# Side-chain swaps in a nanobody modelled against a GNAT acetyltransferase

The starting design is a 121-residue nanobody (VHH) that the model cannot place on its target with confidence. That target is a GNAT-family acetyltransferase from Geomicrobium sp. JCM 19055, possibly a single domain of it. All structures and binding outcomes here come from computation, not experiment.

Target sequence: MDANDQLIGFIYGYTSKPGQADHEQFKTTLNKDLYDQWLHHCFVITGIVIHPTIRRKKIVRYLIEHITNVVRHKTAILTLELSNKKDRNLYKQLGWDLICDHHYPSSIIKPFVIMGKQLQSTPQLTSQA

Starting nanobody: QVQLQESGGGLVQPGGSLRLSCAASGRALSLYNASWFRQAPGKEREFVAVAAARGGRTFYADSVQGRFTVSRDDAKNTVYLQMNSLKPEDTAVYYCAIEPPLPYDDDDRYWGQGTQVTVSA

Folding the sequences together gives this model.
Amino acid sequence: MDANDQLIGFIYGYTSKPGQADHEQFKTTLNKDLYDQWLHHCFVITGIVIHPTIRRKKIVRYLIEHITNVVRHKTAILTLELSNKKDRNLYKQLGWDLICDHHYPSSIIKPFVIMGKQLQSTPQLTSQA
Amino acid sequence: QVQLQESGGGLVQPGGSLRLSCAASGRALSLYNASWFRQAPGKEREFVAVAAARGGRTFYADSVQGRFTVSRDDAKNTVYLQMNSLKPEDTAVYYCAIEPPLPYDDDDRYWGQGTQVTVSA
Repeated sequence: MDANDQLIGFIYGYTSKPGQADHEQFKTTLNKDLYDQWLHHCFVITGIVIHPTIRRKKIVRYLIEHITNVVRHKTAILTLELSNKKDRNLYKQLGWDLICDHHYPSSIIKPFVIMGKQLQSTPQLTSQA
Repeated sequence: QVQLQESGGGLVQPGGSLRLSCAASGRALSLYNASWFRQAPGKEREFVAVAAARGGRTFYADSVQGRFTVSRDDAKNTVYLQMNSLKPEDTAVYYCAIEPPLPYDDDDRYWGQGTQVTVSA
């Protein structure tokens, strides 16, 4: 927030947990090794909204980097349409990995990719001095 | 090719209600965040509400939280804004917009033409 509490944009997501509809779909899509690597302590980024007068590219980068630095999860994932090569390449440039390219969310017949980022979010709970 | 057509605006007394509709063509709405913005005379366009493309989640500006409800009917390719307990401060042109859930480029957002809402005693 700036000094005037002016909202320039926001990013939203949730902790992925067994029993959630989207989590179970991810579990069905990913093989056991990928599921174990990515979905045990995972934050799912769902979307971004940007104020219409703001240059979006810099703000999107800022919001993505901010949320991945403040959440305490081991991983983060997001999904986007397979056909969206432009945005897939942009997230790759931000350090996101392609996890799979055959995800079919409920009610949607078009393929999505799942992209993920490993986070270094272990809390500094104790010093081992 | 993408067209968004808002409707449902009008004149209403304080405390009244209106329901705005935004019909999309040229794109399947199910693939996009669908949002409402508004612009009062002499002010910049501001965010009102968003219905996320997936997960059924909605988010609202603080000024309308609890009074406005955004919803979508992807089968009809339409997003709605139910506005209750209207105040004179809600007077504005209301715009519908769609964009990919994780937009990275300004070219990814499409706007409607707007519909006027006037709240006056």

Numbering is sequential along each chain and follows no antibody scheme. Each step modifies the running best and is compared with it. Residues belong to the nanobody unless marked as the target's.

## 1. Asn33→Pro, Leu102→Met, Asp106→Phe

Asn33 lies in CDR1 and the other two in CDR3, all without assignable contacts. Predicted binding is reduced, and the swaps are dropped. The variant also lacks a reliable pose, so no contact explains the decline.

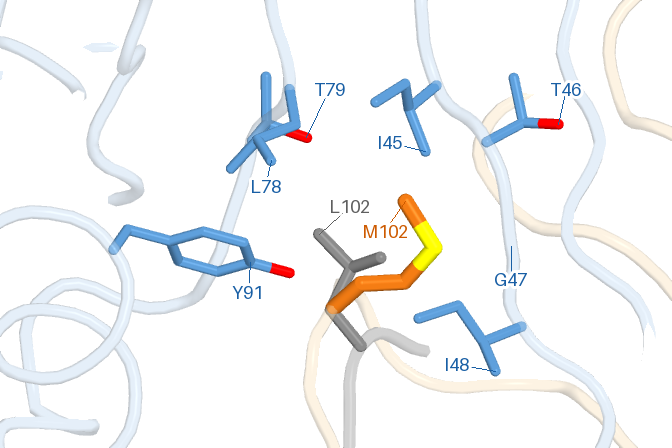
Leu102→Met with target Thr46, Ile48, Leu78 and Tyr91; close-ups show the old side chain in gray, the new in orange and target residues in blue. Only one of the repeated predictions is pictured each time, with dashes for its possible hydrogen bonds; some don't hold up in repeat predictions, and the text doesn't count them.

## 2. Arg54→Tyr

This swap trades a positive charge in CDR2, with no known partner, for an aromatic ring. Predicted binding is essentially unchanged, and Arg54 stays. With the placement still uncertain, the step says little about this position.

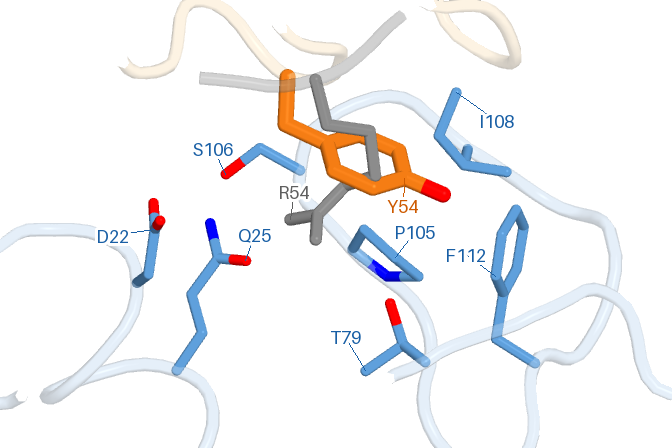
Arg54→Tyr with target Asp22, Gln25 and Phe112.

## 3. Pro101→Ser

Pro101, in CDR3, likewise has no defined contacts. With serine, predicted binding is improved, and the variant becomes the running best.

A pose now emerges. Ser101 hydrogen-bonds to the backbone of target Thr46 and pairs backbone to backbone with target Ile48, both strand residues. A small hydroxyl and a freer main chain may help CDR3 settle against this strand.

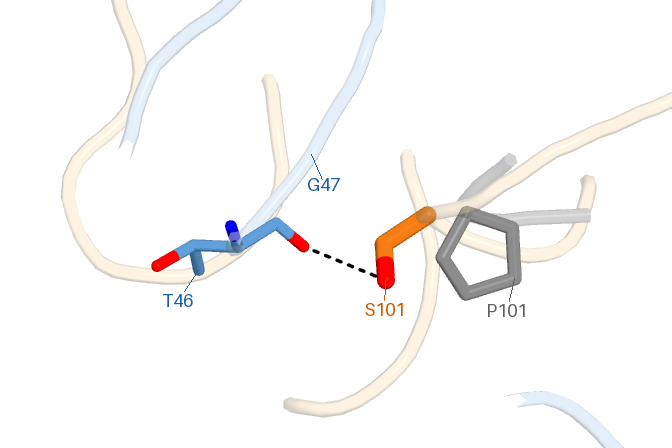
Pro101→Ser with target Thr46 and Gly47.

## 4. Asp105→Arg

Asp105, in CDR3, rests against target Lys86 and forms a salt bridge with it. Reversing the charge leaves predicted binding reduced, so Asp105 remains.

Arg105 bridges to target Asp87 instead, but also approaches target Lys57. On this helical surface of mixed charge, the repulsion may outweigh the new pairing in this particular pose.

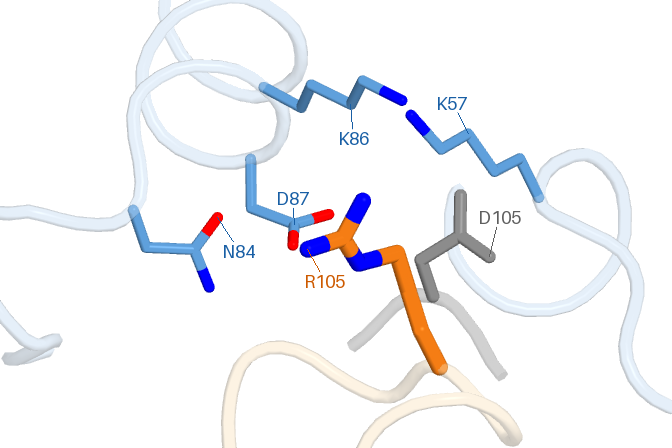
Asp105→Arg with target Lys57, Lys86 and Asp87.

## 5. Ala52→Tyr

Ala52, in CDR2, lies against target Tyr12 on a strand. Predicted binding is sharply reduced, and the swap is discarded. The nanobody loses its defined pose, probably because a ring cannot fit where a methyl group sat.

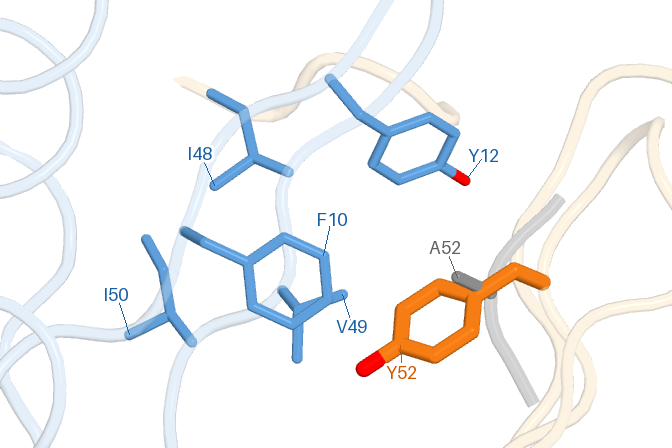
Ala52→Tyr with target Phe10, Tyr12 and Val49.

## 6. Leu31→Tyr, Phe59→Val, Asp105→Arg

Leu31 of CDR1 touches target Ile108 and Phe112, Phe59 of CDR2 touches target Gln6 and Phe10, and Asp105 pairs with target Lys86. Predicted binding is greatly improved, and all three swaps enter the running best.

Tyr31 keeps both neighbours and adds target Pro105, while Val59 retains only target Phe10. Arg105 bridges to target Asp87, hydrogen-bonds to target Asn84 and Arg56, and lies along target Leu90 and the like-charged Lys86. Ser101 loses its bond to target Thr46.

Because arginine alone was unfavorable in step 4, the gain appears to need one or both companion swaps, which may seat the nanobody so that Arg105 finds more partners.

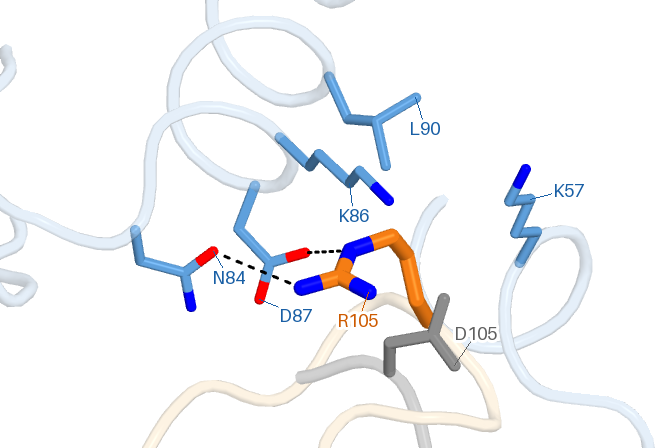
Asp105→Arg with target Asn84, Lys86, Asp87 and Leu90.

## 7. Val50→Thr, Ala52→Asp, Arg109→Lys

In CDR2, Val50 grazes target Val49 and Ala52 meets target Tyr12. Arg109 of CDR3 sits near the like-charged target Arg56. Predicted binding is heavily reduced, and none of the swaps is kept.

No dependable pose survives. Burying aspartate against an aromatic ring is a plausible cause, consistent with a tight site in step 5, but that swap is not isolated.

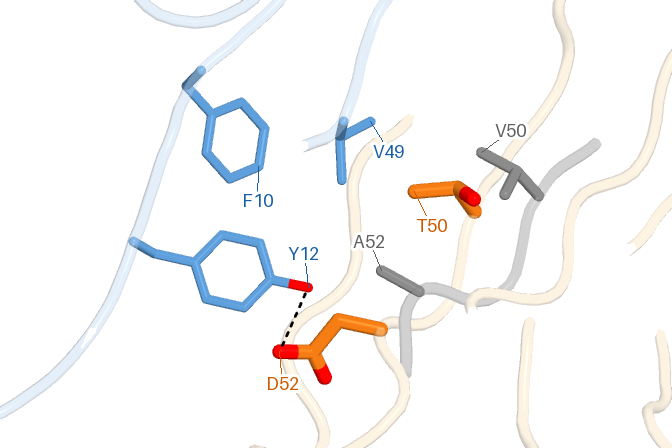
Ala52→Asp and Val50→Thr with target Phe10, Tyr12 and Val49.

## 8. Tyr31→Gln

Tyr31 covers target Pro105, Ile108 and Phe112. With glutamine, predicted binding is reduced, so tyrosine stays. Gln31 reaches the latter two but misses target Pro105, suggesting that a broad ring suits this nonpolar patch better than a flexible amide.

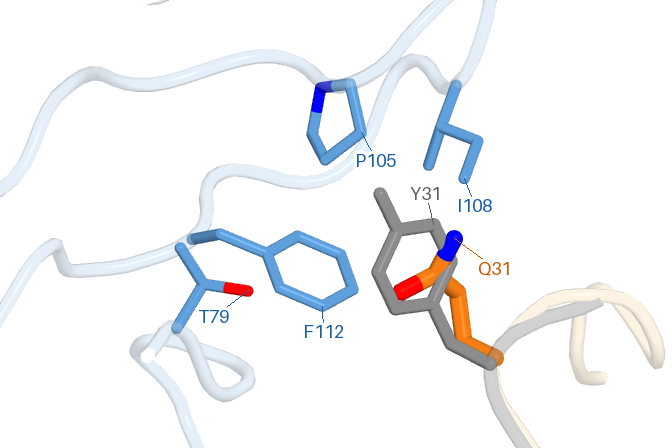
Tyr31→Gln with target Pro105, Ile108 and Phe112.

## 9. Pro103→Leu

Pro103, in CDR3, leans on target Ile48. The swap leaves predicted binding about unchanged and is not adopted.

Leu103 lies against target Arg56 and hydrogen-bonds to it through the backbone. Ser101, Leu102 and Tyr104 also gain hydrogen bonds, but Arg105 loses its bond to target Arg56 and Asp106 its salt bridge to target Arg55. These changes seem to cancel.

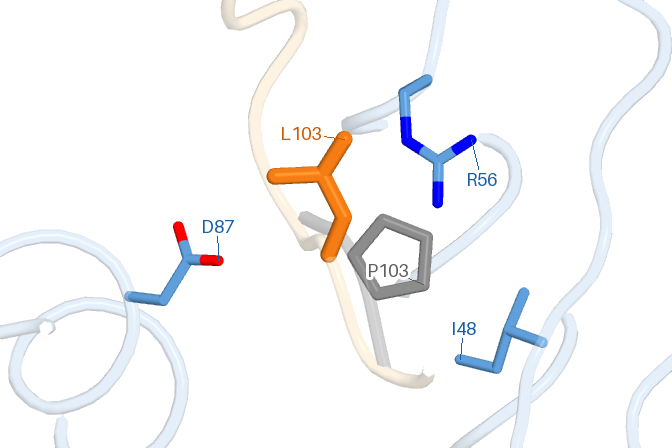
Pro103→Leu with target Ile48, Arg56 and Asp87.

## 10. Tyr31→Asp, Ser101→Pro, Arg105→Asp

Tyr31 covers the nonpolar patch, Ser101 pairs with the backbone of target Ile48, and Arg105 engages target Asn84 and Asp87. Predicted binding is greatly reduced, and the running best stands.

Asp31 keeps only target Phe112 from the patch and brings its negative charge close to target Glu81. Pro101 preserves the backbone pairing, but Asp105 merely brushes its neighbours. Lost packing, repulsion and the missing salt bridge could all contribute.

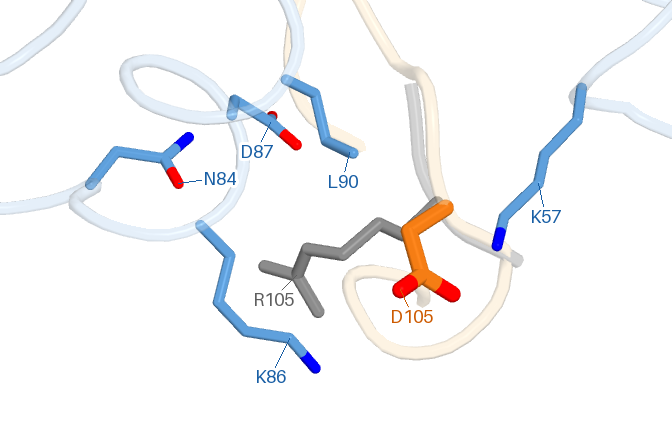
Arg105→Asp with target Asn84, Lys86, Asp87 and Leu90.

## 11. Tyr31→Leu, Ser101→Pro, Arg105→Asp

The same three residues, facing target Phe112, Ile48 and Asp87 respectively, revert to their starting identities. Again predicted binding is far reduced, and the variant is set aside.

Leu31 touches target Pro105 and Phe112, Pro101 keeps the backbone pairing, and Asp105 makes only glancing contacts. A large loss thus occurs even without a charge at 31. Val59, the sole remaining change from the start, appears insufficient alone.

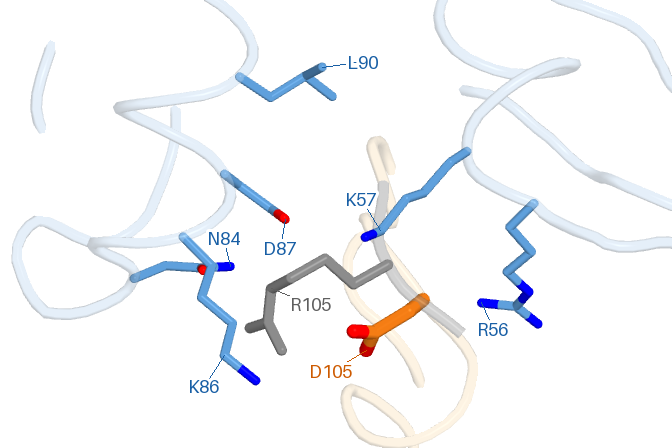
Arg105→Asp with target Arg56, Lys86 and Asp87.

## 12. Gly26→Glu, Arg54→Thr, Arg57→Met

The backbone of Gly26, in CDR1, hydrogen-bonds to target Lys110. In CDR2, Arg54 bridges to target Asp22 and touches target Thr46, while Arg57 lies on target Phe10. Predicted binding is steeply reduced, so all three residues stay.

The placement becomes uncertain. Threonine cannot make the salt bridge, which may matter, though the other swaps could be equally responsible.

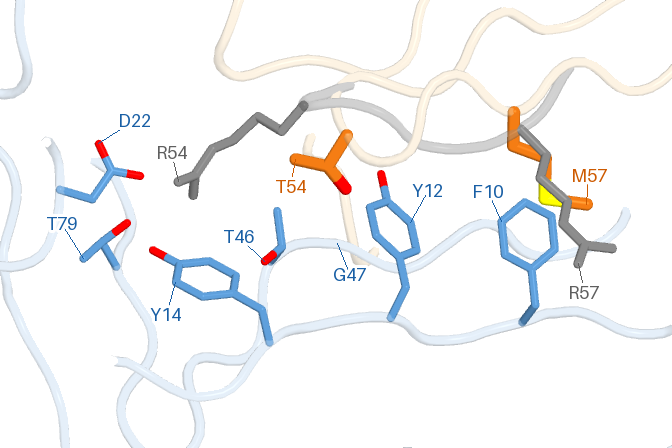
Arg54→Thr and Arg57→Met, overlaid on the earlier design's pose, with target Phe10, Asp22 and Thr46.

## 13. Arg109→Ser

Arg109 holds its positive charge close to target Arg56. With serine, predicted binding is reduced, and arginine is retained.

Ser109 only skims target Arg56, and Tyr32 of CDR1 no longer packs against target Glu81. Relieving a repulsion would ordinarily help, and the local contacts do not explain the loss.

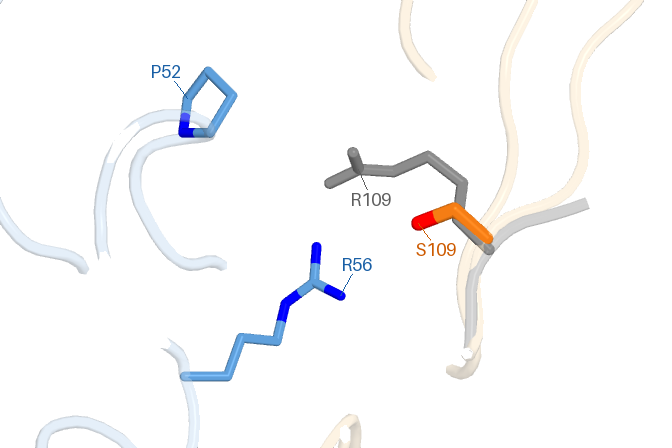
Arg109→Ser with target Pro52 and Arg56.

## 14. Ala28→Pro, Tyr32→Asn, Leu102→Tyr

In CDR1, Ala28 touches target Ile108 and Tyr32 hydrogen-bonds to target Glu81. Leu102 nestles among target Thr46, Gly47, Ile48 and Leu78. Predicted binding is strongly reduced, and the swaps are dropped.

The model no longer settles on a pose. Tyrosine may overfill the site at 102, asparagine may fall short of target Glu81, or proline may distort CDR1.

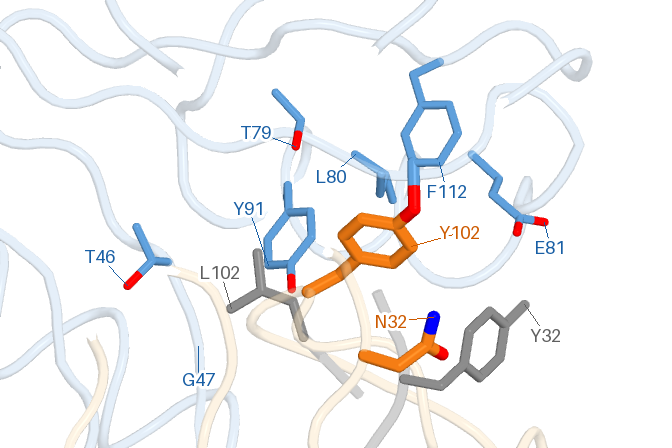
Leu102→Tyr and Tyr32→Asn with target Thr46, Gly47, Glu81 and Tyr91.

## 15. Pro103→Leu, Tyr104→Phe, Asp108→Gly

All three lie in CDR3. Pro103 touches target Ile48, Asp108 sits near the like-charged target Asp87, and Tyr104 lies among the target's helical Lys57, Val60, Asp87, Leu90, Tyr91 and Leu94. Predicted binding is improved, giving a new running best.

Leu103 engages target Arg56 as in step 9. Phe104 keeps the tyrosine's neighbours, adds target Arg61 and bonds through its backbone to target Asp87. Gly108 makes no consistent contact, and Ser101 regains its bond to target Thr46.

Since Leu103 alone was neutral, the gain probably involves removing a hydroxyl from a largely nonpolar pocket, removing the acid near target Asp87, or both.

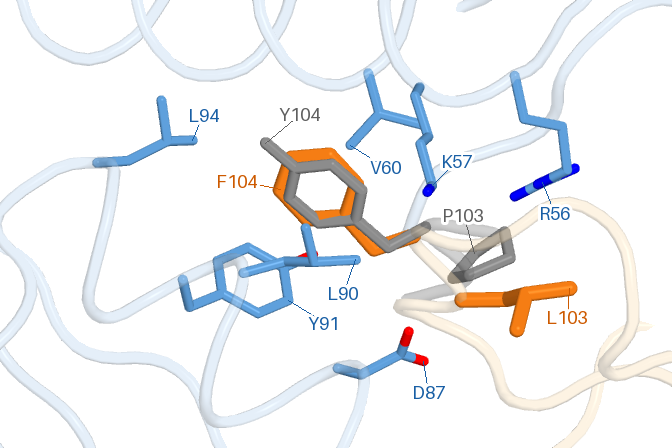
Tyr104→Phe and Pro103→Leu with target Arg56, Val60, Leu90, Tyr91 and Leu94.

## 16. Ala53→Gly, Arg57→Ile, Leu102→Phe

The backbone of Ala53, in CDR2, hydrogen-bonds to target Tyr12. Arg57 rests on target Phe10, and Leu102 occupies its site beside target Ile48 and Leu78. Predicted binding is greatly reduced, and the running best is kept.

Gly53 scarcely meets target Tyr12, Ile57 shifts onto that residue, and Phe102 moves to target Thr79 and Leu80. Arg27 and Tyr32 of CDR1 lose their bonds to target Glu81. As in step 14, a ring at 102 may be too bulky, though neither step tests it alone.

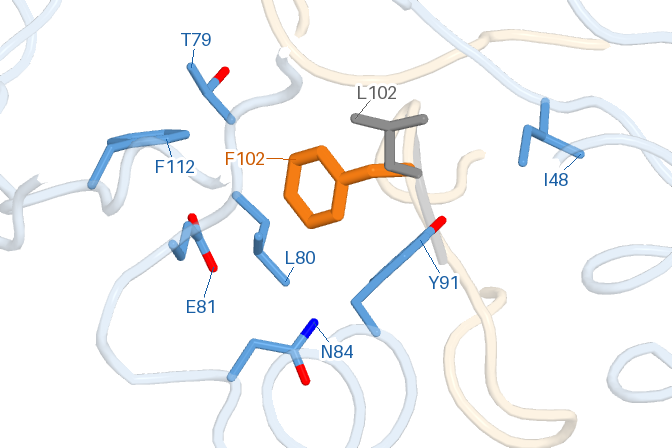
Leu102→Phe with target Ile48, Thr79, Leu80 and Tyr91.

## 17. Arg54→Gly, Val59→Phe, Leu103→Phe

Arg54 pairs with target Asp22, Val59 touches target Phe10, and Leu103 lies against target Arg56. Predicted binding is severely reduced, and the swaps are rejected.

No reliable pose remains. The salt-bridging arginine is removed, as in step 12, but crowding by either new ring is also possible.

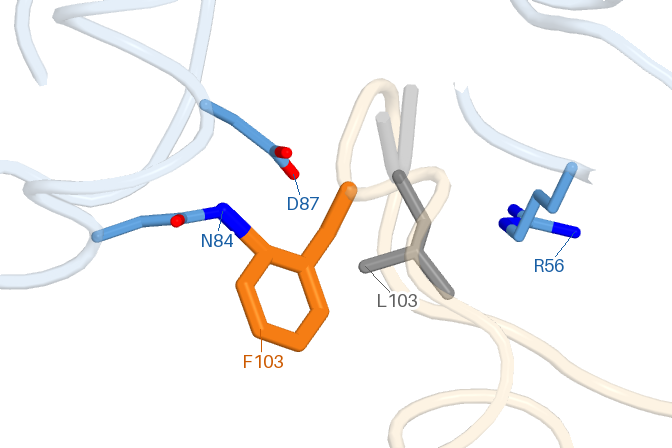
Leu103→Phe with target Arg56, Asn84 and Asp87.

## The resulting design

The overall best is the step 15 design, which carries Tyr31, Val59, Ser101, Leu103, Phe104, Arg105 and Gly108. Its modelled interface is confident, and predicted binding is greatly improved over the start.

Final nanobody: QVQLQESGGGLVQPGGSLRLSCAASGRALSYYNASWFRQAPGKEREFVAVAAARGGRTVYADSVQGRFTVSRDDAKNTVYLQMNSLKPEDTAVYYCAIEPSLLFRDDGRYWGQGTQVTVSA

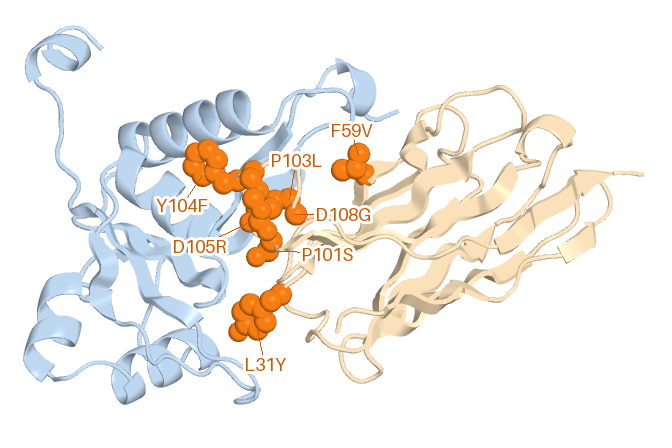
The final complex, with the target in pale blue, the nanobody in pale orange and side chains that differ from the start as orange spheres.

## What this target wants from a binder

The predictions favor a CDR3 that spans the target's strands and helices. It has a small polar Ser101 beside target Thr46 and Ile48, an aliphatic Leu102 beside target Leu78, and an aromatic Phe104 among target Val60, Leu90, Tyr91 and Leu94. Position 103 accepts proline or leucine. Arg105 pairs with target Asp87, but is favored only in the company of Tyr31 and Val59.

Around this core, the preferred design places a ring at 31 over target Pro105 and Phe112, Arg27 and Tyr32 at target Glu81, a small Ala52 against target Tyr12, and Arg54 at target Asp22. Glu99 of CDR3 bridges to target Arg56, and framework Phe37 and Phe47 meet target Pro52, although these three were never varied.

Single swaps argue against bulk at 52, glutamine at 31 and shortening Arg109 to serine, despite its like-charged neighbour. Combined swaps suggest, less firmly, avoiding acids at 31 and 52, rings at 102, and the loss of Tyr32 or Arg54.